User: The target is sterile alpha motif domain-containing protein 13, isoform X3, from Boreoeutheria: MLSVDMENKENGSVGVKNSMENGRPPDPADWAVMDVVNYFRTAGFEEQASAFQEQEIDGKSLLLMTRNDVLTGLQLKLGPALKIYEYHVKPLQTKHLKNNSS

The starting antibody Fv is: VH: QVQLVQSGAEVKKPGASVKVSCKASGYISTITAIHWVRQAPGQGLEWMGFIHFYSGSTKYNEKFRGKATMTSDTSASTAYMELSSLRSDDTAVYYCARKDRGTYQLAYWGQGTTVTVSS VL: DIVMTQSPSTLSASVGDRVTITCKASQDISSYRAWYQQKPGKAPKLLISDGNKLQSGVPSRFSGSGSGTEFTLTISSLQPDDFATYFCQQRRSSPLTFGQGTKLEIK

Computed backbone of the complex, before any changes:
Amino acid sequence: MLSVDMENKENGSVGVKNSMENGRPPDPADWAVMDVVNYFRTAGFEEQASAFQEQEIDGKSLLLMTRNDVLTGLQLKLGPALKIYEYHVKPLQTKHLKNNSS
Amino acid sequence: QVQLVQSGAEVKKPGASVKVSCKASGYISTITAIHWVRQAPGQGLEWMGFIHFYSGSTKYNEKFRGKATMTSDTSASTAYMELSSLRSDDTAVYYCARKDRGTYQLAYWGQGTTVTVSS
Amino acid sequence: DIVMTQSPSTLSASVGDRVTITCKASQDISSYRAWYQQKPGKAPKLLISDGNKLQSGVPSRFSGSGSGTEFTLTISSLQPDDFATYFCQQRRSSPLTFGQGTKLEIK
């Protein structure tokens, strides 16, 4: 009956299992709001992660954020905002562009 | 300076549809969401949902799912809300609004669009 | 949905009075709340944002207090321009919800 390798039609649970130990899709463009929030929580930004939830920032929006959106648009203290942009938002955007060759 | 300018008043018959526009000017960031709020005559404010202006991602108050459809046209700096299968109790003023960059609260409001549904 | 209940529904007062409007939330909303002023035929105007923060350009006679499930808007010395309808609002959880309004009338 339910073989892991043959039951892809069992509602895409293979994709969730494949994506990671944290249960996020591998492409940030497919992240729901809570995937974004949990990413920043696990990255050590528990306090700041709520700002992404409050603005309903999903993966598509995350990949479009400018430096200014992160530094001034989320009402975060500058130190954490700089770390979030430089170590997470910008690398995620860069990796997405490279992986999709777009 | 942020400004939201909405389309003019509409009078419709039951069963018709209407599309309200909300043109944004001033700074619009990639995380800007346009919210829609209605106010029926003599009543309070009711949140309908939002659309992220650039990504097109939406969230609807479940009460309005299937009634309202929100879209955006980034080249025209305009958000739209379409109401389908109009009934007389859809008569209201419909506002678009957005948050100020740092406050997370709806600081900028359009002037409102009155939609009147009558037979 | 988080239900927001304002009291009183109508408040009559004179210029110079101190007035207080109360909002109760059906569950804890922490500091995720706001107060709006609306005059007839006009869009709502944001007065107080999260954490009782006064919005730029709003007179200092307006203030917010409280947290959690019960909070207030206070006008310390009522001016003619303050006669309007006031709404509380929560953004703790979706859908955003507003109180039913308090009409502040001239006595």

Where do they meet?

Model: The site spans target Glu54 to Gln75, numbering sequentially along each chain, including VH and VL. CDR-H1 lies against a hydrophobic patch around target Leu64 and Met65, and CDR-H2 follows the largely polar stretch from Gln55 to Ser61. CDR-H3 reaches target Glu54, Gln55, Leu74 and Gln75, while VL touches Glu54. All structures and binding outcomes here are computed predictions, not measurements.

User: VH Phe50 rests against target Glu56, and VH Arg101 grazes target Asn68, Thr72 and Gly73. Good or bad for binding: Phe50 to Tyr with Arg101 to Phe?

Model: Neither, as predicted, so the parent sequence stays. Tyr50 still rests on Glu56, and Phe101 only brushes target Gln55, Gly73 and Gln75. VH Ile31, His52 and Gly102 each give up a contact, with no evident net cost.

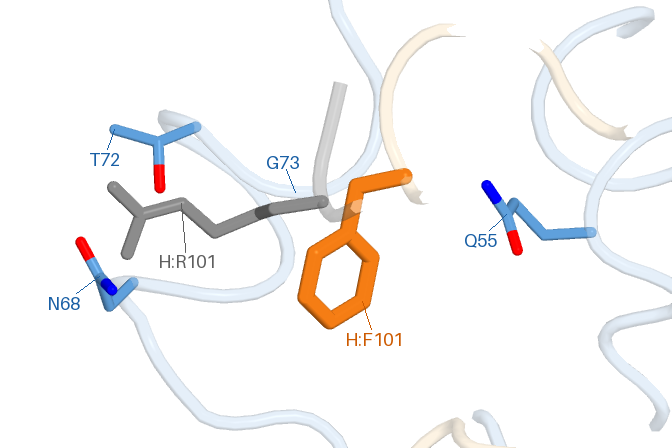
VH Arg101 to Phe, with the old side chain gray, the new one orange, and target Gln55, Asn68, Thr72 and Gly73 blue. These views use one predicted model apiece and draw its polar contacts as dashes; the text counts only contacts that most of the models share.

User: VH Ser57 in CDR-H2 hydrogen-bonds to target Asp58. What is the expected effect of Ser57 to Asn?

Model: It is expected to diminish binding. This candidate has no reliable pose, but the longer amide may fit poorly where a small hydroxyl reaches the carboxylate.

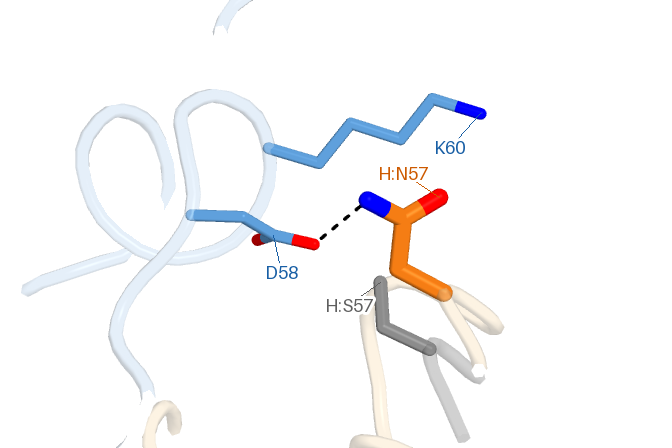
VH Ser57 to Asn beside target Asp58 and Lys60.

User: I'm tempted to drop VH Ser57 to Ile, at that same Asp58 contact. Would I miss a better binder?

Model: No, drop it; predicted binding declines. Its placement is uncertain, though a branched hydrocarbon cannot replace serine's hydrogen bond, which may explain the loss.

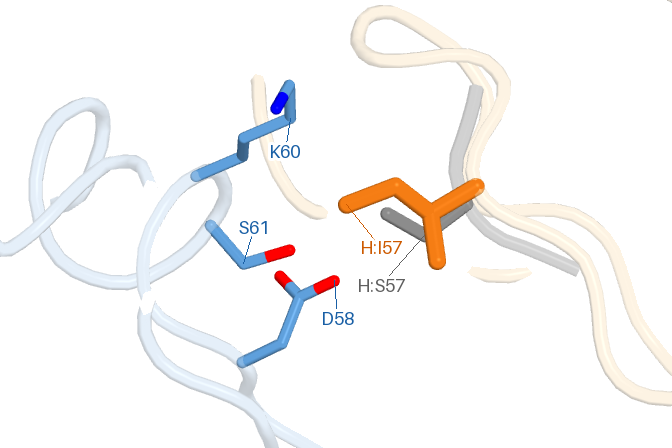
VH Ser57 to Ile, overlaid on the parent pose near target Asp58, Lys60 and Ser61.

User: VH Ile31 nestles against target Ile57, Met65 and Gly73, while VL Lys53 has no lasting contact. Good or bad: Ile31 to Arg with Lys53 to Ala?

Model: Bad, by prediction, and no dependable pose emerges. Putting a charge into a hydrophobic patch is a plausible cause, but neither change is tested alone.

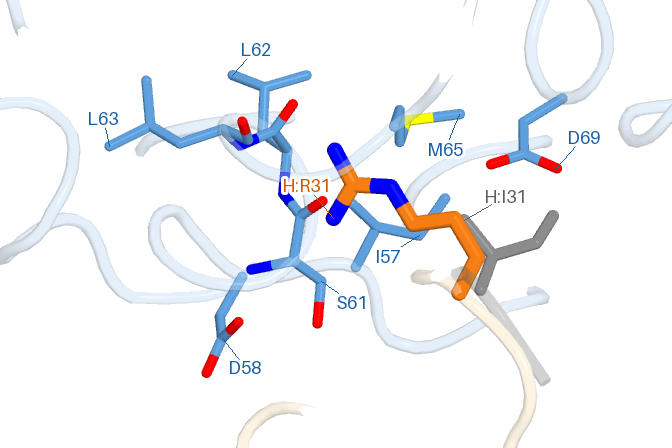
VH Ile31 to Arg, overlaid on the parent pose near target Ile57, Met65 and Asp69.

User: VH Thr30 in CDR-H1 touches target Leu64 and hydrogen-bonds to its backbone and to target Asp69. Briefly, what should Thr30 to Ala do?

Model: It is expected to enhance binding, and it enters the parent sequence. Ala30 sits against target Leu64 and Met65. VH Lys59 gains a salt bridge to target Glu56 and VH Arg101 a hydrogen bond to target Thr72, while VH Lys99 loses its bond to the target Glu54 backbone. A methyl group may suit this nonpolar patch and let the neighbouring loops settle differently.

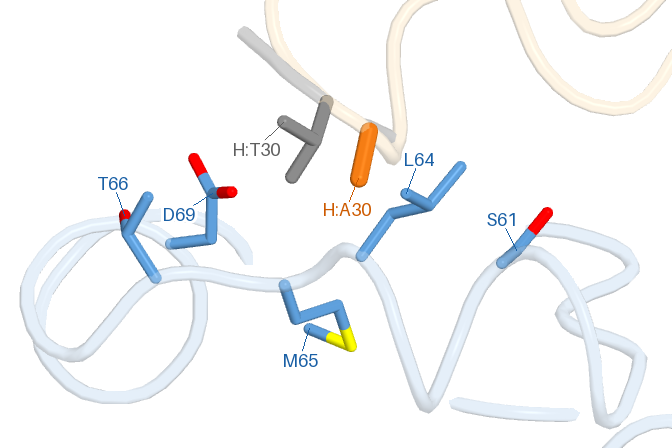
VH Thr30 to Ala among target Leu64, Met65 and Asp69.

User: VH His52 hydrogen-bonds to the backbone of target Gln55 and Glu56 and leans on Glu56. Would dropping His52 to Met mean missing a better binder?

Model: No, it is predicted to bind about the same, so His52 stays. Met52 only skims target Gln55, Glu56 and Ser61, and VH Tyr104 loses its packing against target Leu74. The contacts do not explain why this costs so little.

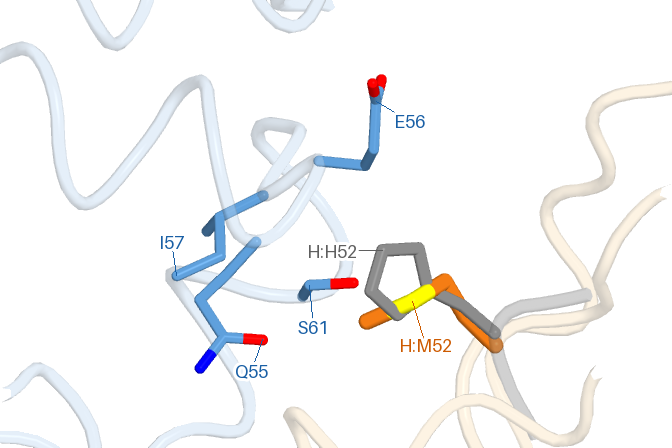
VH His52 to Met near target Gln55, Glu56, Ile57 and Ser61.

User: VH Ala33 in CDR-H1 makes no consistent target contact. Good or bad for binding: Ala33 to Arg?

Model: Good, with a large predicted gain, and it is carried forward. Arg33 hydrogen-bonds to the backbone of target Glu54 and Gln55 and to the Gln55 side chain, lying along Gln55 and Glu56. VH His52 trades its Gln55 bond for one to target Ser61, and VH Tyr104 comes off target Leu74. Arginine probably spans a gap that alanine leaves open, bringing several hydrogen-bond donors to an acidic, oxygen-rich surface.

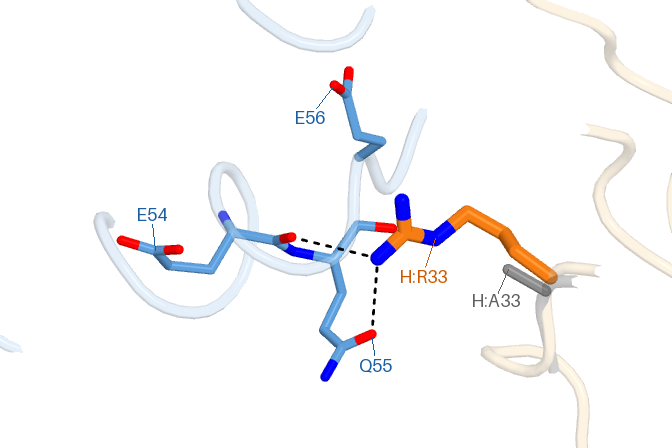
VH Ala33 to Arg beside target Glu54, Gln55 and Glu56.

User: VH Phe50 still lies against target Glu56. What is the expected effect of Phe50 to Tyr alone?

Model: Essentially none is expected, so Phe50 remains. Tyr50 keeps the packing and adds a hydrogen bond to Glu56. VH Arg33 gains a salt bridge there but loses its bond to the target Gln55 side chain, so the exchanges may cancel.

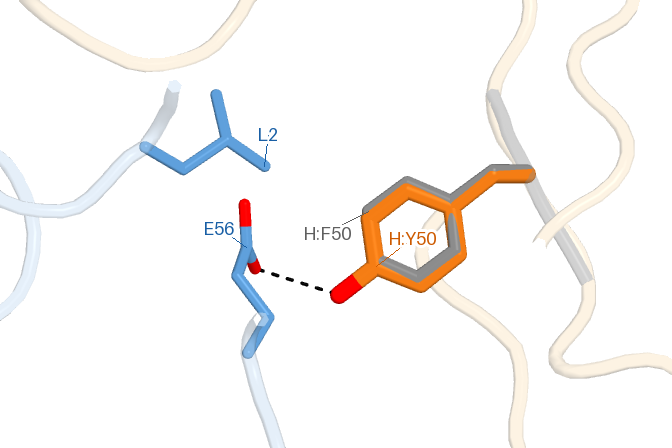
VH Phe50 to Tyr near target Leu2 and Glu56, with the parent overlaid on the new pose.

User: VH Arg33 engages target Glu54 through Glu56, and VH Phe50 touches Glu56. If I drop Arg33 to Lys with Phe50 to Asp, do I miss a better binder?

Model: No, drop it; modelled binding falls sharply. Lys33 forms a salt bridge with Glu56 but lacks arginine's hydrogen-bond network, and Asp50 puts a negative charge beside that same glutamate. VH Ser55 also loses its bond to target Ser61. Either change, or both, could be responsible.

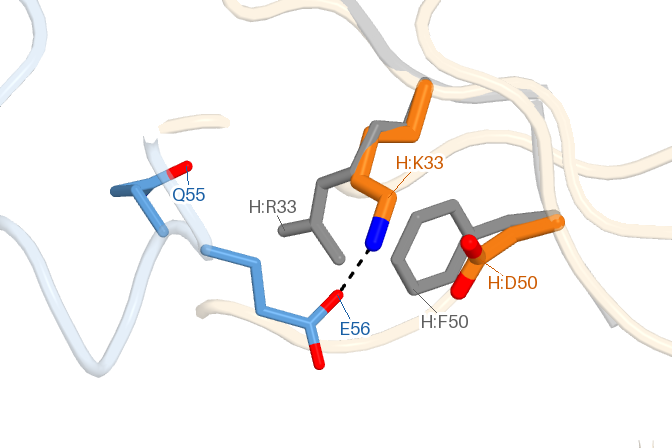
VH Arg33 to Lys and Phe50 to Asp near target Gln55 and Glu56, with the parent overlaid on the new pose.

User: VH Tyr54 in CDR-H2 only grazes target Leu64. Good or bad: Tyr54 to Asp?

Model: Bad, with a large predicted loss and no trustworthy pose. So light a contact does not explain that, though a carboxylate may be unwelcome beside leucine on an already acidic site.

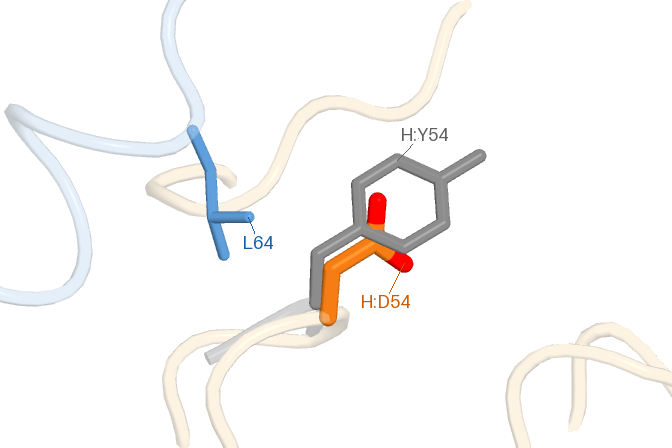
VH Tyr54 to Asp, overlaid on the parent pose beside target Leu64.

User: VH His52 now hydrogen-bonds to target Ser61 and the Glu56 backbone. For my report, what should His52 to Asn do?

Model: It is expected to diminish binding greatly. The pose is unresolved, but asparagine may be too short to bridge both partners. The longer methionine is tolerated in an earlier parent sequence, so size or the surrounding residues may matter as much as hydrogen bonding.

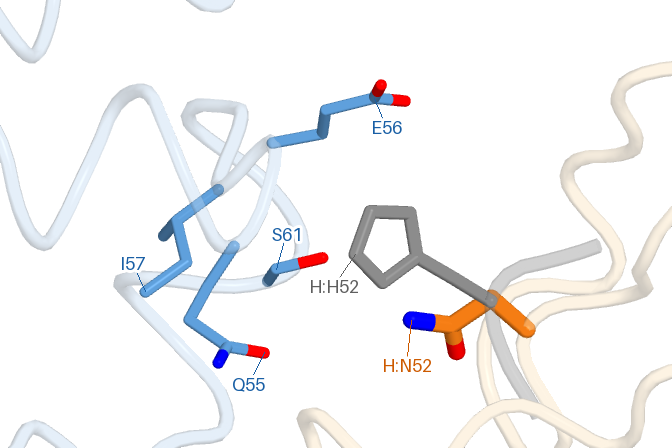
VH His52 to Asn near target Gln55, Glu56, Ile57 and Ser61.

User: VH Gly102 in CDR-H3 hydrogen-bonds through its backbone to target Gln75. I'm tempted to drop Gly102 to Lys. Would I miss a better binder?

Model: Yes, keep it; it is predicted to bind better and joins the parent sequence. Lys102 merely brushes Gln75, without that backbone bond, so the contacts do not explain the gain. Replacing glycine may steady the loop, or the positive charge may complement the acidic site.

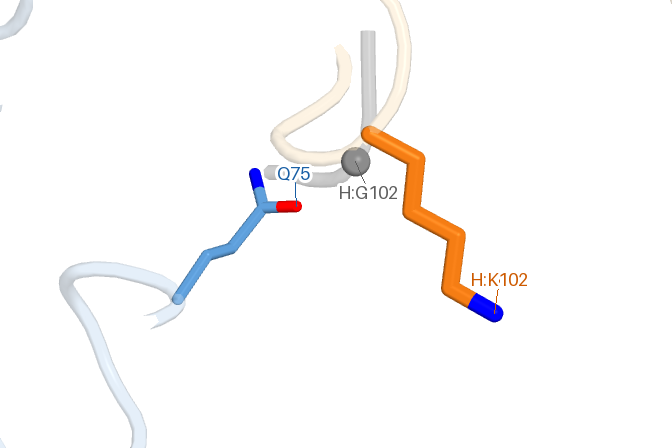
VH Gly102 to Lys beside target Gln75.

User: VH Tyr54 skims target Leu64, and VH Tyr104 rests on target Gln75. Good or bad: Tyr54 to Lys with Tyr104 to Leu?

Model: Good, by prediction, and both are carried forward. Lys54 still only skims Leu64, while Leu104 lies against target Glu54. The VH Ala30 backbone gains a hydrogen bond to target Asp69, and VH Ile31 reaches target Leu74, suggesting that CDR-H1 seats more closely. Neither change can take the credit alone, though tolerating lysine but not aspartate at VH position 54 fits a charge preference.

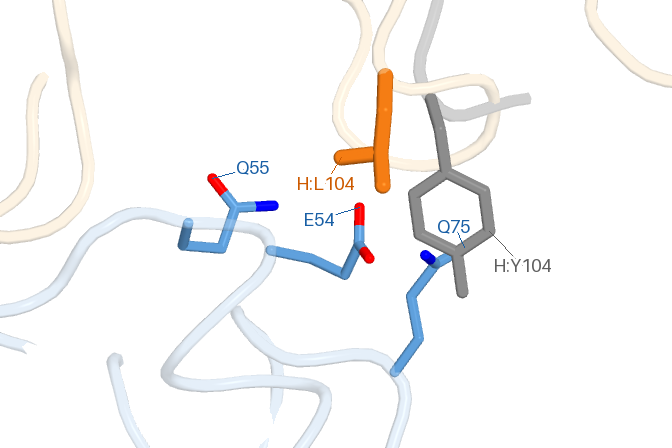
VH Tyr104 to Leu among target Glu54, Gln55 and Gln75.

User: VH Ser55 touches target Lys60 and Ser61, hydrogen-bonding to the latter, and VL Arg91 forms a salt bridge with target Glu54. What is the expected effect of Ser55 to Val with Arg91 to Ser?

Model: Binding is expected to diminish greatly. Val55 keeps the packing without the hydrogen bond, Ser91 makes no stable contact, and VH Ile31 slips off target Leu74. Removing polar anchors from both chains probably explains the loss, though their shares cannot be separated.

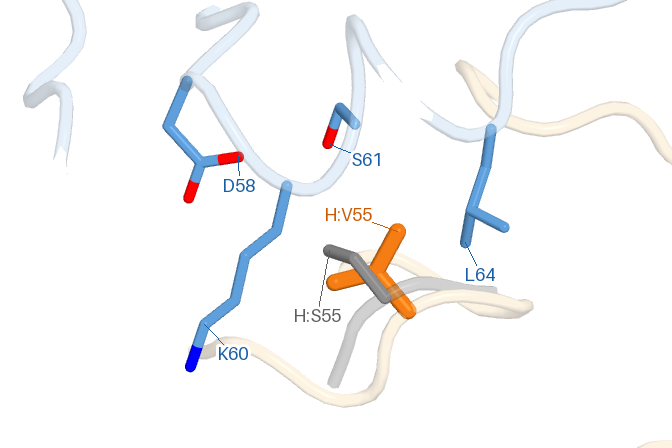
VH Ser55 to Val near target Asp58, Lys60, Ser61 and Leu64.

User: VH Ser29 lightly touches target Asp69. Would leaving Ser29 to Thr off the panel cost me a better binder?

Model: No, computed binding is about the same, and Ser29 stays. Thr29 makes equally light contact, although VH Tyr27 loses a hydrogen bond to Asp69. This peripheral position seems to have room for an extra methyl group.

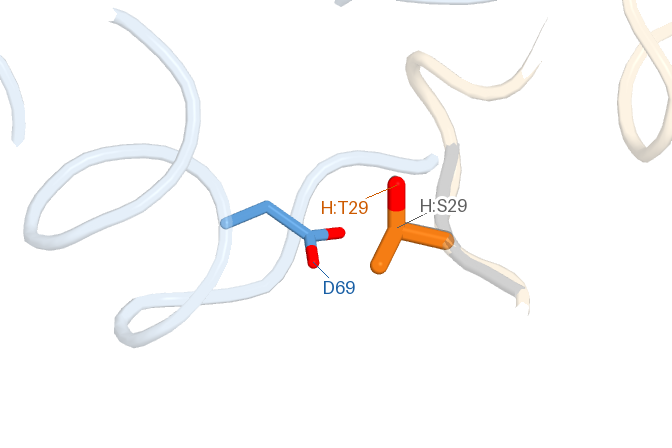
VH Ser29 to Thr beside target Asp69.

User: VH His52 bonds to target Glu56 and Ser61, and VH Ser57 to target Asp58. Good or bad: His52 to Leu with Ser57 to Gln?

Model: Bad, by a wide predicted margin, with no reliable placement. Leucine cannot make histidine's hydrogen bonds, and glutamine may be too long for serine's spot, but the pair does not show which matters more.

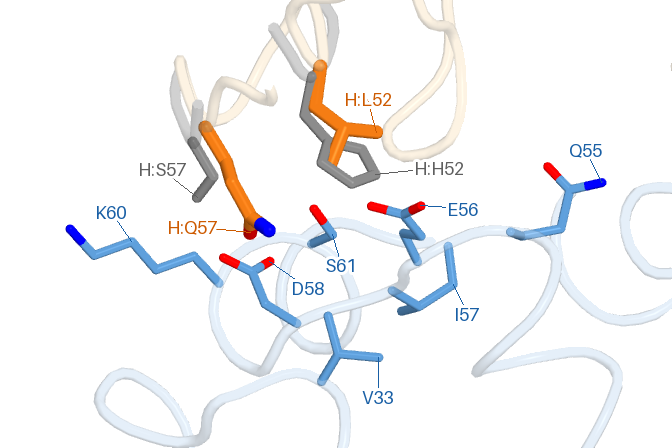
VH His52 to Leu and Ser57 to Gln near target Glu56, Asp58 and Ser61.

User: Given that same bond to target Asp58, what should VH Ser57 to Asp do?

Model: It is expected to diminish binding. The new aspartate forms a salt bridge with target Lys60 but sits close to negatively charged Asp58. VH Ile31, Arg33 and Ser55 each lose a contact, so repulsion probably disturbs more than the bridge repays.

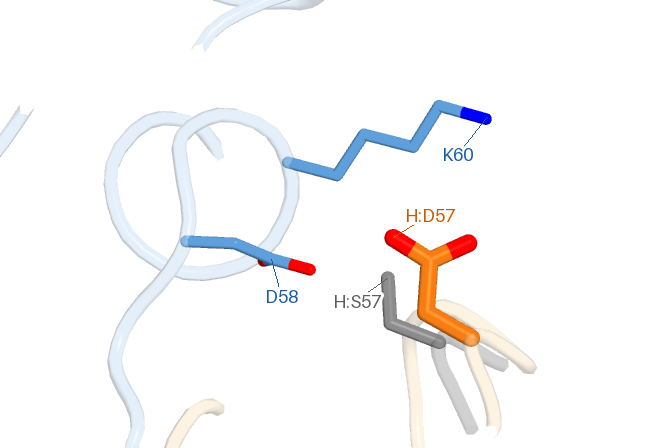
VH Ser57 to Asp beside target Asp58 and Lys60.

User: VH Arg33 hydrogen-bonds to target Glu54 and Gln55 and lies along Gln55 and Glu56. If I drop Arg33 to Tyr, do I miss a better binder?

Model: No, drop it; predicted binding declines steeply. The pose is uncertain, but a rigid, neutral ring is unlikely to reproduce arginine's charge and spread of donors.

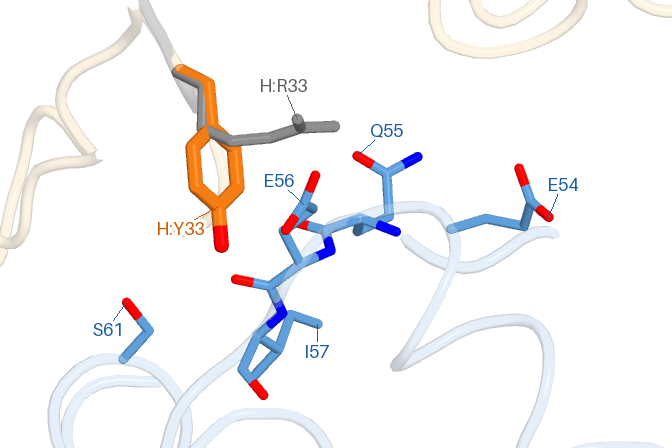
VH Arg33 to Tyr, overlaid on the parent pose near target Glu54, Gln55 and Glu56.

User: Which candidate is best overall?

Model: The one combining Thr30 to Ala, Ala33 to Arg, Tyr54 to Lys, Gly102 to Lys and Tyr104 to Leu, all in VH. It is predicted to bind far better than the start, with a confidently modelled interface.

Its sequence is: VH: QVQLVQSGAEVKKPGASVKVSCKASGYISAITRIHWVRQAPGQGLEWMGFIHFKSGSTKYNEKFRGKATMTSDTSASTAYMELSSLRSDDTAVYYCARKDRKTLQLAYWGQGTTVTVSS VL: DIVMTQSPSTLSASVGDRVTITCKASQDISSYRAWYQQKPGKAPKLLISDGNKLQSGVPSRFSGSGSGTEFTLTISSLQPDDFATYFCQQRRSSPLTFGQGTKLEIK

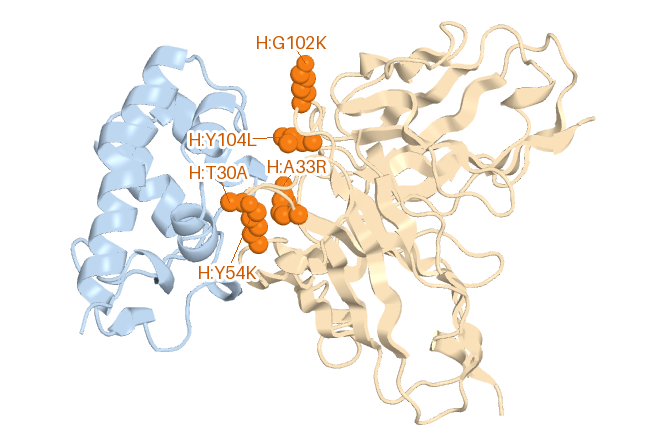
The whole final complex, with the target pale blue, the binder pale orange and the side chains that differ from the start as orange spheres.

User: What does this target want from a binder?

Model: The predictions favor positive charge and hydrogen-bond donors around target Glu54 to Glu56. VH Arg33 has the clearest support, accompanied by salt bridges from VH Lys59 and VL Arg91. VH Leu104 and an aromatic ring at VH position 50 supply packing there.

Around target Leu64, Met65 and Leu74, they favor nonpolar side chains, with small VH Ala30 beside Ile31. Target Asp58 is best served by the short hydroxyl of VH Ser57, and target Ser61 pairs with VH His52 and Ser55. Near target Gln75, lysine is preferred to glycine at VH position 102.

They argue against acidic residues at VH positions 54 and 57, larger residues at 57, asparagine at 52 and replacing Arg33. Paired changes also suggest avoiding aspartate at VH position 50, arginine at VH position 31, and the loss of VH Ser55 with VL Arg91.